# Mutating a nanobody against a YdhG-like protein

The target was a bacterial YdhG-like domain-containing protein.

Target sequence: MFAPKVRKHAPHQFVLDAIEHLSPATRPMFGCLAVYLQEKIVFILRDRPRAPQDNGLWIATTIEHHASLRRDFPNLRSIGVLGKDVTGWQILPADAPDFEEAALRACAMVEARDPRIGKIPKARRKPKSRR

Starting nanobody, numbered sequentially along the chain: QVQLVESGGGSVQAGGSLRLSCAASGSIFSTRAAAWFRQAPGKGREGVAVIDYLKMYSDAVKGRFTISQDNAKNTLYLQMNSLKPEDTAMYYCAAAGPRPSTRDLSTPEAYAYWGQGTQVTVSS

Modelled complex:
Amino acid sequence: MFAPKVRKHAPHQFVLDAIEHLSPATRPMFGCLAVYLQEKIVFILRDRPRAPQDNGLWIATTIEHHASLRRDFPNLRSIGVLGKDVTGWQILPADAPDFEEAALRACAMVEARDPRIGKIPKARRKPKSRR
Amino acid sequence: QVQLVESGGGSVQAGGSLRLSCAASGSIFSTRAAAWFRQAPGKGREGVAVIDYLKMYSDAVKGRFTISQDNAKNTLYLQMNSLKPEDTAMYYCAAAGPRPSTRDLSTPEAYAYWGQGTQVTVSS
């Protein structure tokens, strides 16, 4: 059950491989995989048969960063399965021609501690000034 | 000891809507993952919706159900639209415990606190 299947079960395993040195933690939900670095959620990895247009790497971000992230990622967009929620998350679609390059660039950005990627868990959030 | 109490269940015709509420005895939803589960007769408890950093849904309810919370009222909600007979089940509110976990958030094992359930019955 354990070790021999760890790498074969992760959606978009190359993403986890690219950040392995950062010691990511993972948590499944509804067939997707949430990825954390230290205390931040950074990605959700989705590779499911239903609604394949929403497969790819979901980036934990906020609406204030959407414009600048879209300049870095030409195929970045909102996520269909989340409905009209405009509160943050964006997708690098798996069916985009640049998916692997874009996903690896997102990995480099989290390694560089780019502030546009990552959200603090609710239990650890503190009230702060909003800009 | 946190207590969760569901309400808003009932009987409705197919195509109808219901809104479930889950009142917590403390400010649990602002700091923990929360979820709705359901259990049809003879079936196991299945995940319906989770709210944490975002909202996630089972395939069976995506596009029809919306999970939300009101932290000022310590209340979790499930808005259920376009109800189908196969949505008939006992619906349970759940919240994760205070400790970090890697358990699958769509499974009952990820949750420490549970309500007693509210029945939803959808007739043709």

Every structure and outcome here reflects a computational model's picture of the interface, and none was measured in a laboratory.

## The binder's loops near target Arg27, Phe30 and Lys122

The first variant, P100W+T102S+L105F in the binder's CDR3 loop, was predicted to improve binding. Pro100 had made no lasting contact, whereas Trp100 lay against target Ala25, Arg27 and Tyr36. Ser102 stayed at the fringe, and Phe105 kept leucine's contacts with target Arg27 and Met29 and its backbone hydrogen bond to Pro28.

Elsewhere, binder Asp52 gained a salt bridge to target Arg27, while binder Arg103 lost its backbone hydrogen bond to that residue. The broad tryptophan ring may have covered unused surface, but no single mutation could be credited. All three were carried forward.

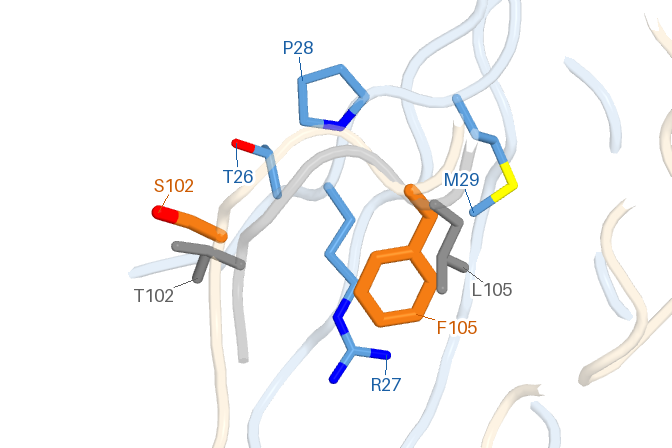
L105F and T102S beside target Thr26, Arg27, Pro28 and Met29, with old side chains in gray, new ones in orange and target residues in blue. Here and below, any dashes link polar atoms that lie close in one sampled model; the text counts only contacts that most of the models share.

D59H+S101D+S106Y, spanning CDR2 and CDR3, was predicted to be severely damaging. In the best design so far, Asp59 formed a salt bridge with target Arg48, the backbone of Ser101 bonded to target Arg27, and Ser106 sat against target Met29 and Phe30. The variant could not be placed reliably on the target. Loss of the charge pair or crowding by tyrosine might have contributed, though the effects could not be separated. The mutations were dropped.

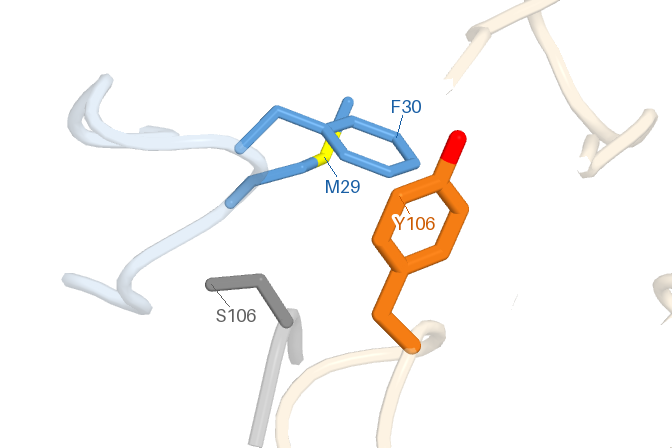
S106Y with target Met29 and Phe30.

With S30M in CDR1, predicted affinity fell sharply. Ser30 had only grazed target Lys122 and Ala123, yet the methionine variant had no dependable modelled position. Those faint contacts did not explain so large a loss. Serine stayed.

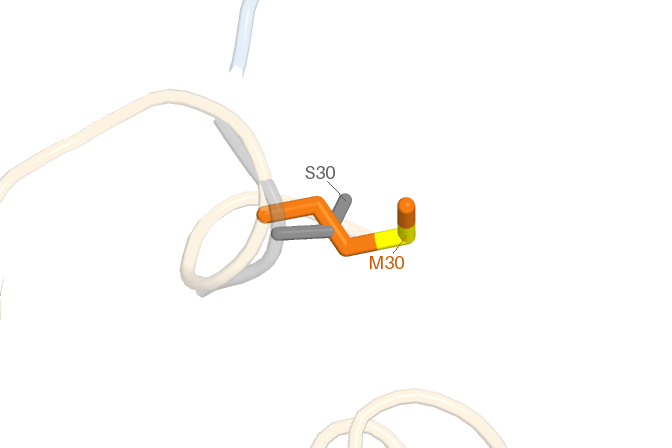
S30M laid onto the earlier design's pose, with no target residue near enough to draw.

S101R in CDR3 was predicted to impair binding greatly. Ser101 had held target Arg27 through a backbone hydrogen bond, and with arginine no convincing complex emerged. In principle arginine can make the same backbone bond, so its long, positive side chain may have been hard to accommodate near the target's own arginine. The mutation was not kept.

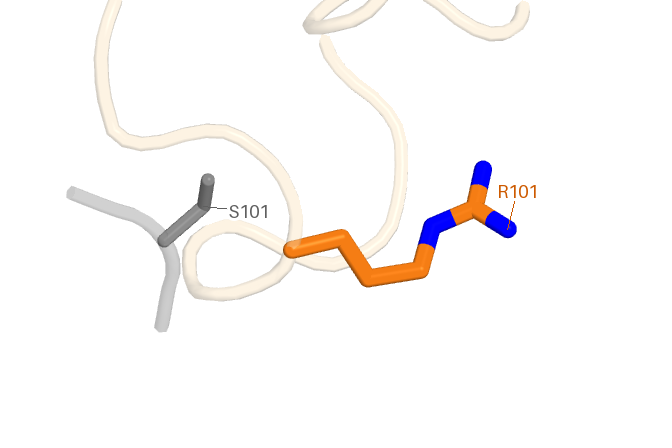
S101R, with no target residue close enough to be shown.

## CDR2 and the surface around target Trp89 and Pro121

D52E in CDR2 was predicted to be advantageous. Asp52 had paired with target Arg27. Glu52 instead rested against target Pro121 and Lys122 and hydrogen-bonded to the backbone of Lys122 and Ala123. Its binder neighbour Tyr53 left target Lys119, gaining contacts with Met29 and Trp89 and a hydrogen bond to Tyr36.

Glutamate carries the same charge as aspartate on a chain one carbon longer. That reach probably let it engage the target's loop while the tyrosine settled more closely. This variant became the best design so far.

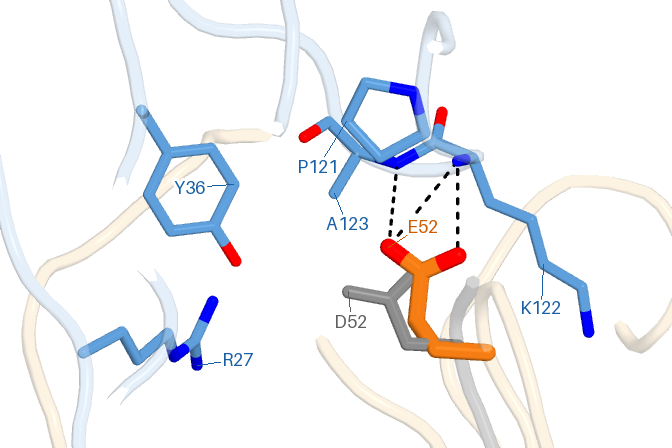
D52E among target Arg27, Tyr36, Pro121, Lys122 and Ala123.

L54V, in the same loop, was predicted to be tolerated. Leu54 occupied a hydrophobic patch formed by target Ile44, Trp58, Leu82 and Trp89. The shorter valine no longer reached Trp58 but kept the rest, and binder Glu52 lost its bond to target Ala123. A smaller nonpolar side chain apparently covered enough of the patch. It offered no gain, so leucine remained.

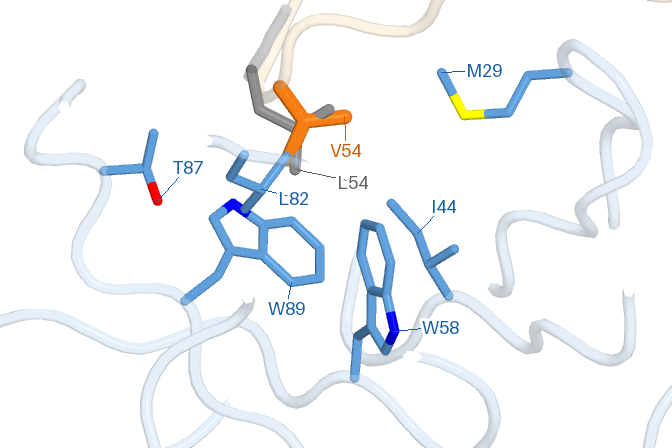
L54V with target Met29, Ile44, Trp58, Leu82, Thr87 and Trp89.

## Along the target's Arg27 strand and Lys122 loop

With S101P in CDR3, the modelled interface deteriorated badly. Ser101 by then bonded to target Arg27 through both its backbone and its side chain, and proline kept only the backbone bond. Binder Tyr53 also lost its packing against target Tyr36, as did binder Trp100 against target Arg124. Proline lacks a hydroxyl and restricts the backbone, so it may have both removed a polar contact and strained the loop. It was set aside.

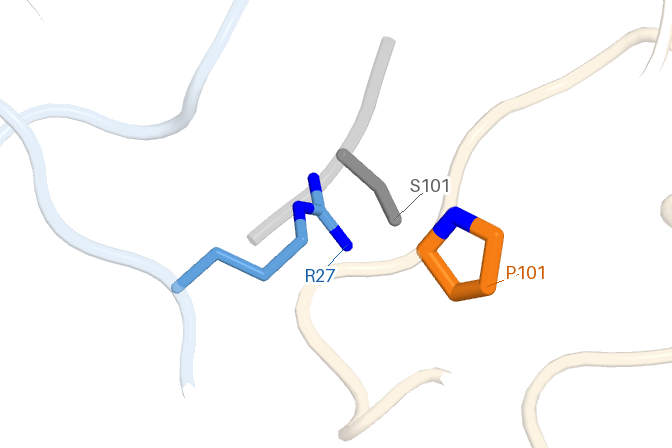
S101P next to target Arg27.

W100F+S101T+F105M, all in CDR3, left predicted affinity about the same. Like the tryptophan, Phe100 touched target Ala25, Tyr36 and Arg124, though it exchanged Arg125 for Arg27. Thr101 kept only the backbone bond to target Arg27, and Met105 reproduced the contacts of phenylalanine. Binder Glu52 gained a salt bridge to target Arg27, while binder Phe29 and Arg32 lost their backbone bonds to target Lys122.

Threonine gave up the same side-chain bond as proline had, which suggested that small size and backbone shape mattered more at position 101 than that bond. The accompanying mutations could have masked a cost, however. None of the three was adopted.

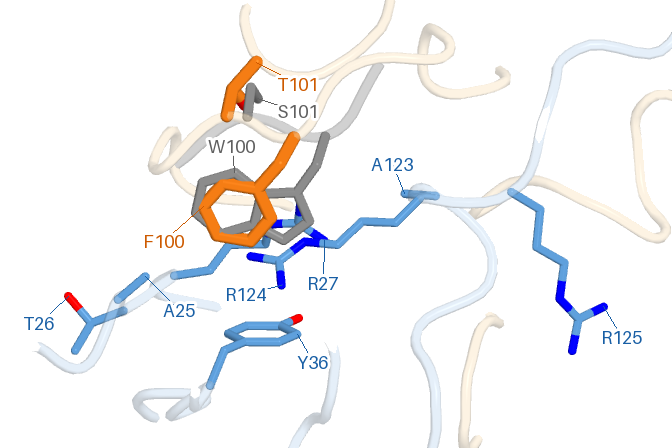
W100F and S101T with target Ala25, Thr26, Arg27, Tyr36, Ala123, Arg124 and Arg125.

E52S in CDR2 was predicted to be highly damaging. Glu52 had reached target Pro121, Lys122 and Ala123, and with serine the model found no trustworthy arrangement of the two proteins. Aspartate and glutamate had each found polar partners from this position, so serine probably lacked the charge and reach to stand in for either. Glu52 was retained.

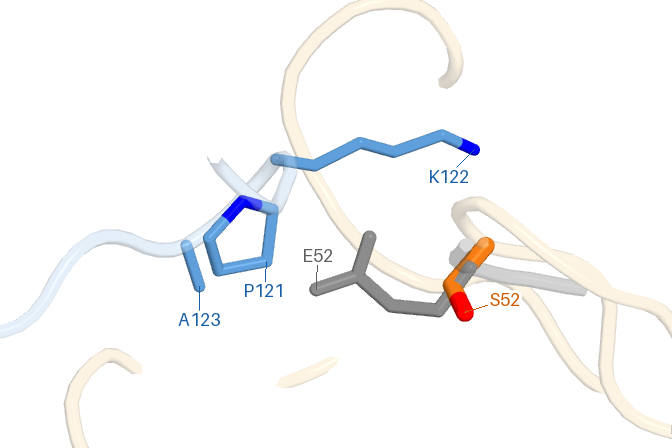
E52S laid onto the earlier design's pose, with target Pro121, Lys122 and Ala123.

S106F in CDR3 brought a steep fall in predicted affinity and was discarded. Ser106 had nestled against target Phe30, while the variant's placement was too uncertain to assign contacts. Aromatic rings can stack favorably, but only where there is room. Together with the earlier variant containing S106Y, this result suggested a space too tight for a ring.

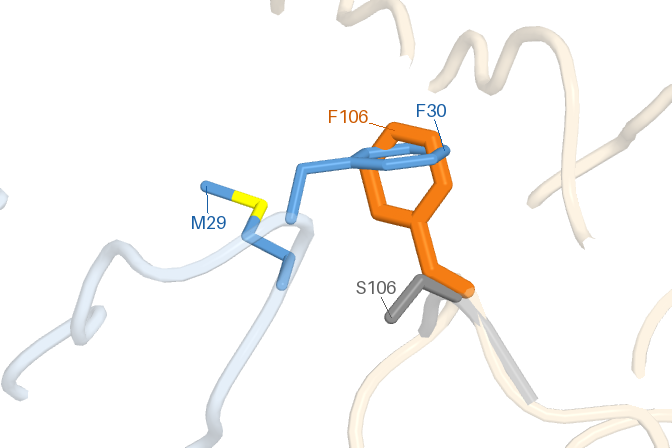
S106F superimposed on the earlier design's pose, beside target Met29 and Phe30.

F29R+S30N+F105L, across CDR1 and CDR3, was predicted to be roughly neutral. Arg29 lost the backbone bond that Phe29 had made to target Lys122 and merely skirted the residues beyond it. Asn30 made no persistent contact, and Leu105 preserved the contacts with target Arg27, Pro28 and Met29. Binder Arg32 and Glu52 also lost their bonds to target Lys122, and Arg32 came near the like charge of target Arg124.

Glu52 meanwhile gained a salt bridge to target Arg27 and a hydrogen bond to Tyr36, which may have offset those costs. Position 105 had now accommodated leucine, phenylalanine and methionine, as might be expected where a backbone bond is backed by general hydrophobic packing. The best design so far was unchanged.

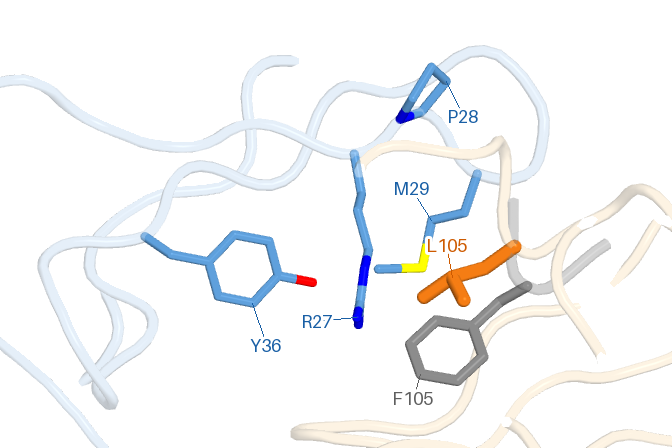
F105L with target Arg27, Pro28, Met29 and Tyr36.

## The base of CDR3 and the neighbouring CDR2 residues

With A96E, at the base of CDR3, predicted affinity rose. Ala96 had no stable contact with the target, whereas Glu96 formed a salt bridge with target Arg27. Binder Leu54 also gained contact with target Met29, binder Asp104 bonded to the backbone of target Phe30, and binder Phe105 packed against that same residue.

Target Arg27 had lost its acidic partner when D52E redirected position 52. Glu96 plausibly filled that vacancy, allowing the binder to pair with the arginine and hold the Lys122 loop at once. The mutation was carried forward.

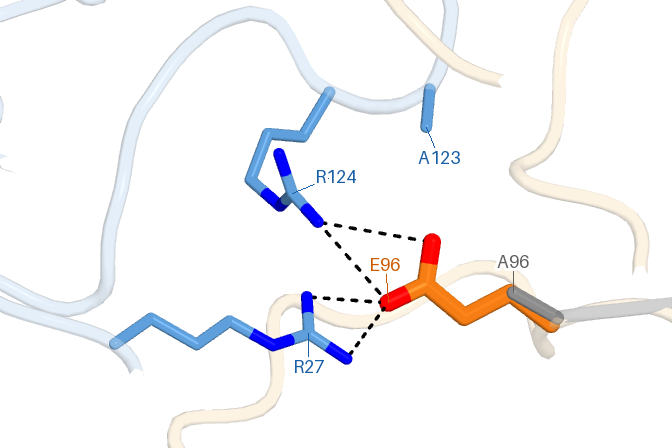
A96E with target Arg27, Ala123 and Arg124.

Y53G in CDR2 was predicted to impair binding. Tyr53 had lain among target Met29, Tyr36, Ile41, Trp89 and Pro121, hydrogen-bonding to Tyr36 through its side chain and to Trp89 through its backbone. Glycine kept only a glancing contact with Trp89. Removing the ring probably left this largely nonpolar surface uncovered, and gains elsewhere, such as binder Trp100 meeting target Lys126, did not compensate. Tyrosine stayed.

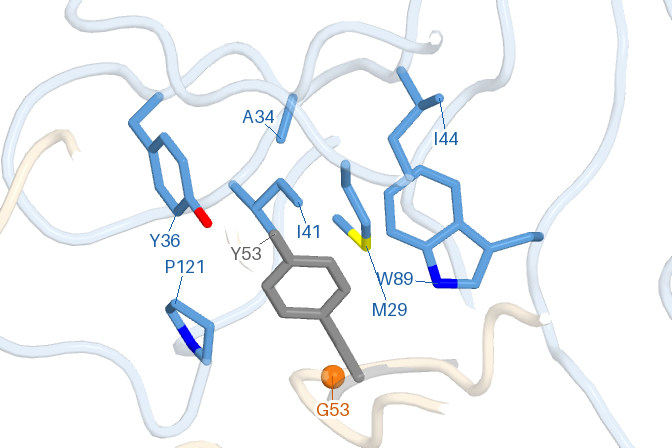
Y53G among target Met29, Ala34, Tyr36, Ile41, Ile44, Trp89 and Pro121.

I51E, also in CDR2, made little difference to predicted affinity. Isoleucine and glutamate both just brushed target Lys122, and binder Phe105 lost its contact with target Phe30. No salt bridge formed, which suggested that an acid needed a suitable orientation as well as a lysine nearby. The mutation was left out.

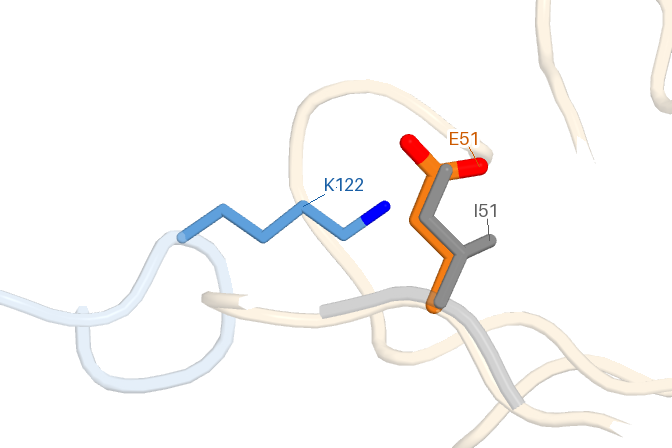
I51E near target Lys122.

E52G+E96G+W100P, across CDR2 and CDR3, was predicted to be very damaging. It removed the side chains through which Glu52 held target Pro121 and Lys122, Glu96 paired with target Arg27, and Trp100 by then leaned on target Pro127 and Lys128. No reliable complex was obtained. The loss was consistent with earlier results at positions 52 and 96, but it could not be divided among the mutations, and none was kept.

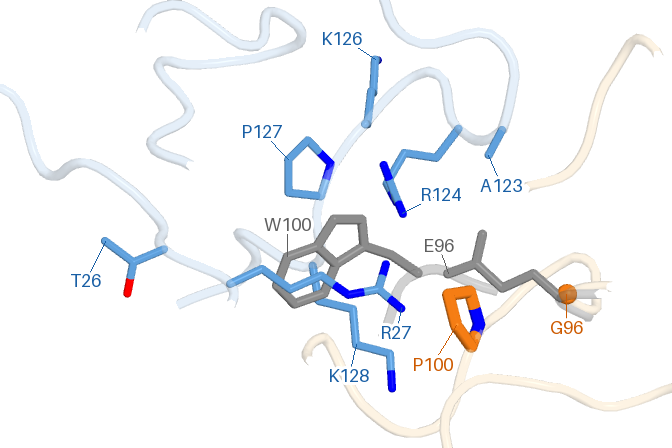
W100P and E96G laid onto the earlier design's pose, with target Thr26, Arg27, Ala123, Arg124, Lys126, Pro127 and Lys128.

## The interface as a whole

The best design overall carried D52E+A96E+P100W+T102S+L105F. It was predicted to bind far better than the starting nanobody, and its interface was modelled with confidence.

Final sequence: QVQLVESGGGSVQAGGSLRLSCAASGSIFSTRAAAWFRQAPGKGREGVAVIEYLKMYSDAVKGRFTISQDNAKNTLYLQMNSLKPEDTAMYYCAAEGPRWSSRDFSTPEAYAYWGQGTQVTVSS

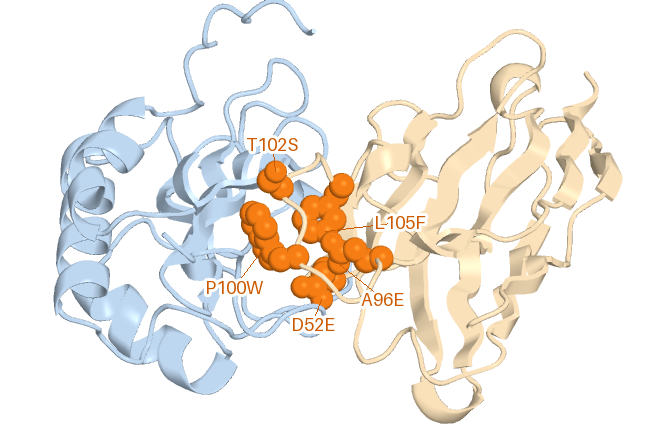
The whole final complex, with the target in pale blue, the binder in pale orange and the side chains that differ from the start as orange spheres.

Against this target, the predictions favored a hydrophobic CDR2 core with well-placed acids around it. Binder Tyr53 supplied an aromatic ring near target Tyr36 and Trp89, leucine or valine at binder position 54 covered the adjoining patch, and binder Met56, never varied, met target Met29, Phe30, Cys32 and Trp58. The clearest individual gains came from glutamate at binder position 52, reaching the target's Lys122 loop, and at 96, pairing with target Arg27. Binder Asp59 paired with target Arg48 and Arg50, though it was never tested alone.

In CDR3, the predictions favored keeping the backbone bonds along the target strand from Arg27 to Phe30. That went with serine or possibly threonine at binder position 101, a sizeable hydrophobic residue at 105 and a small one at 106. An aromatic residue at 100 appeared compatible, although its partners shifted and its contribution was never isolated. The binder changes they argued against were arginine or proline at 101, an aromatic ring at 106, methionine at 30, and removal of the acid at 52 or the ring at 53.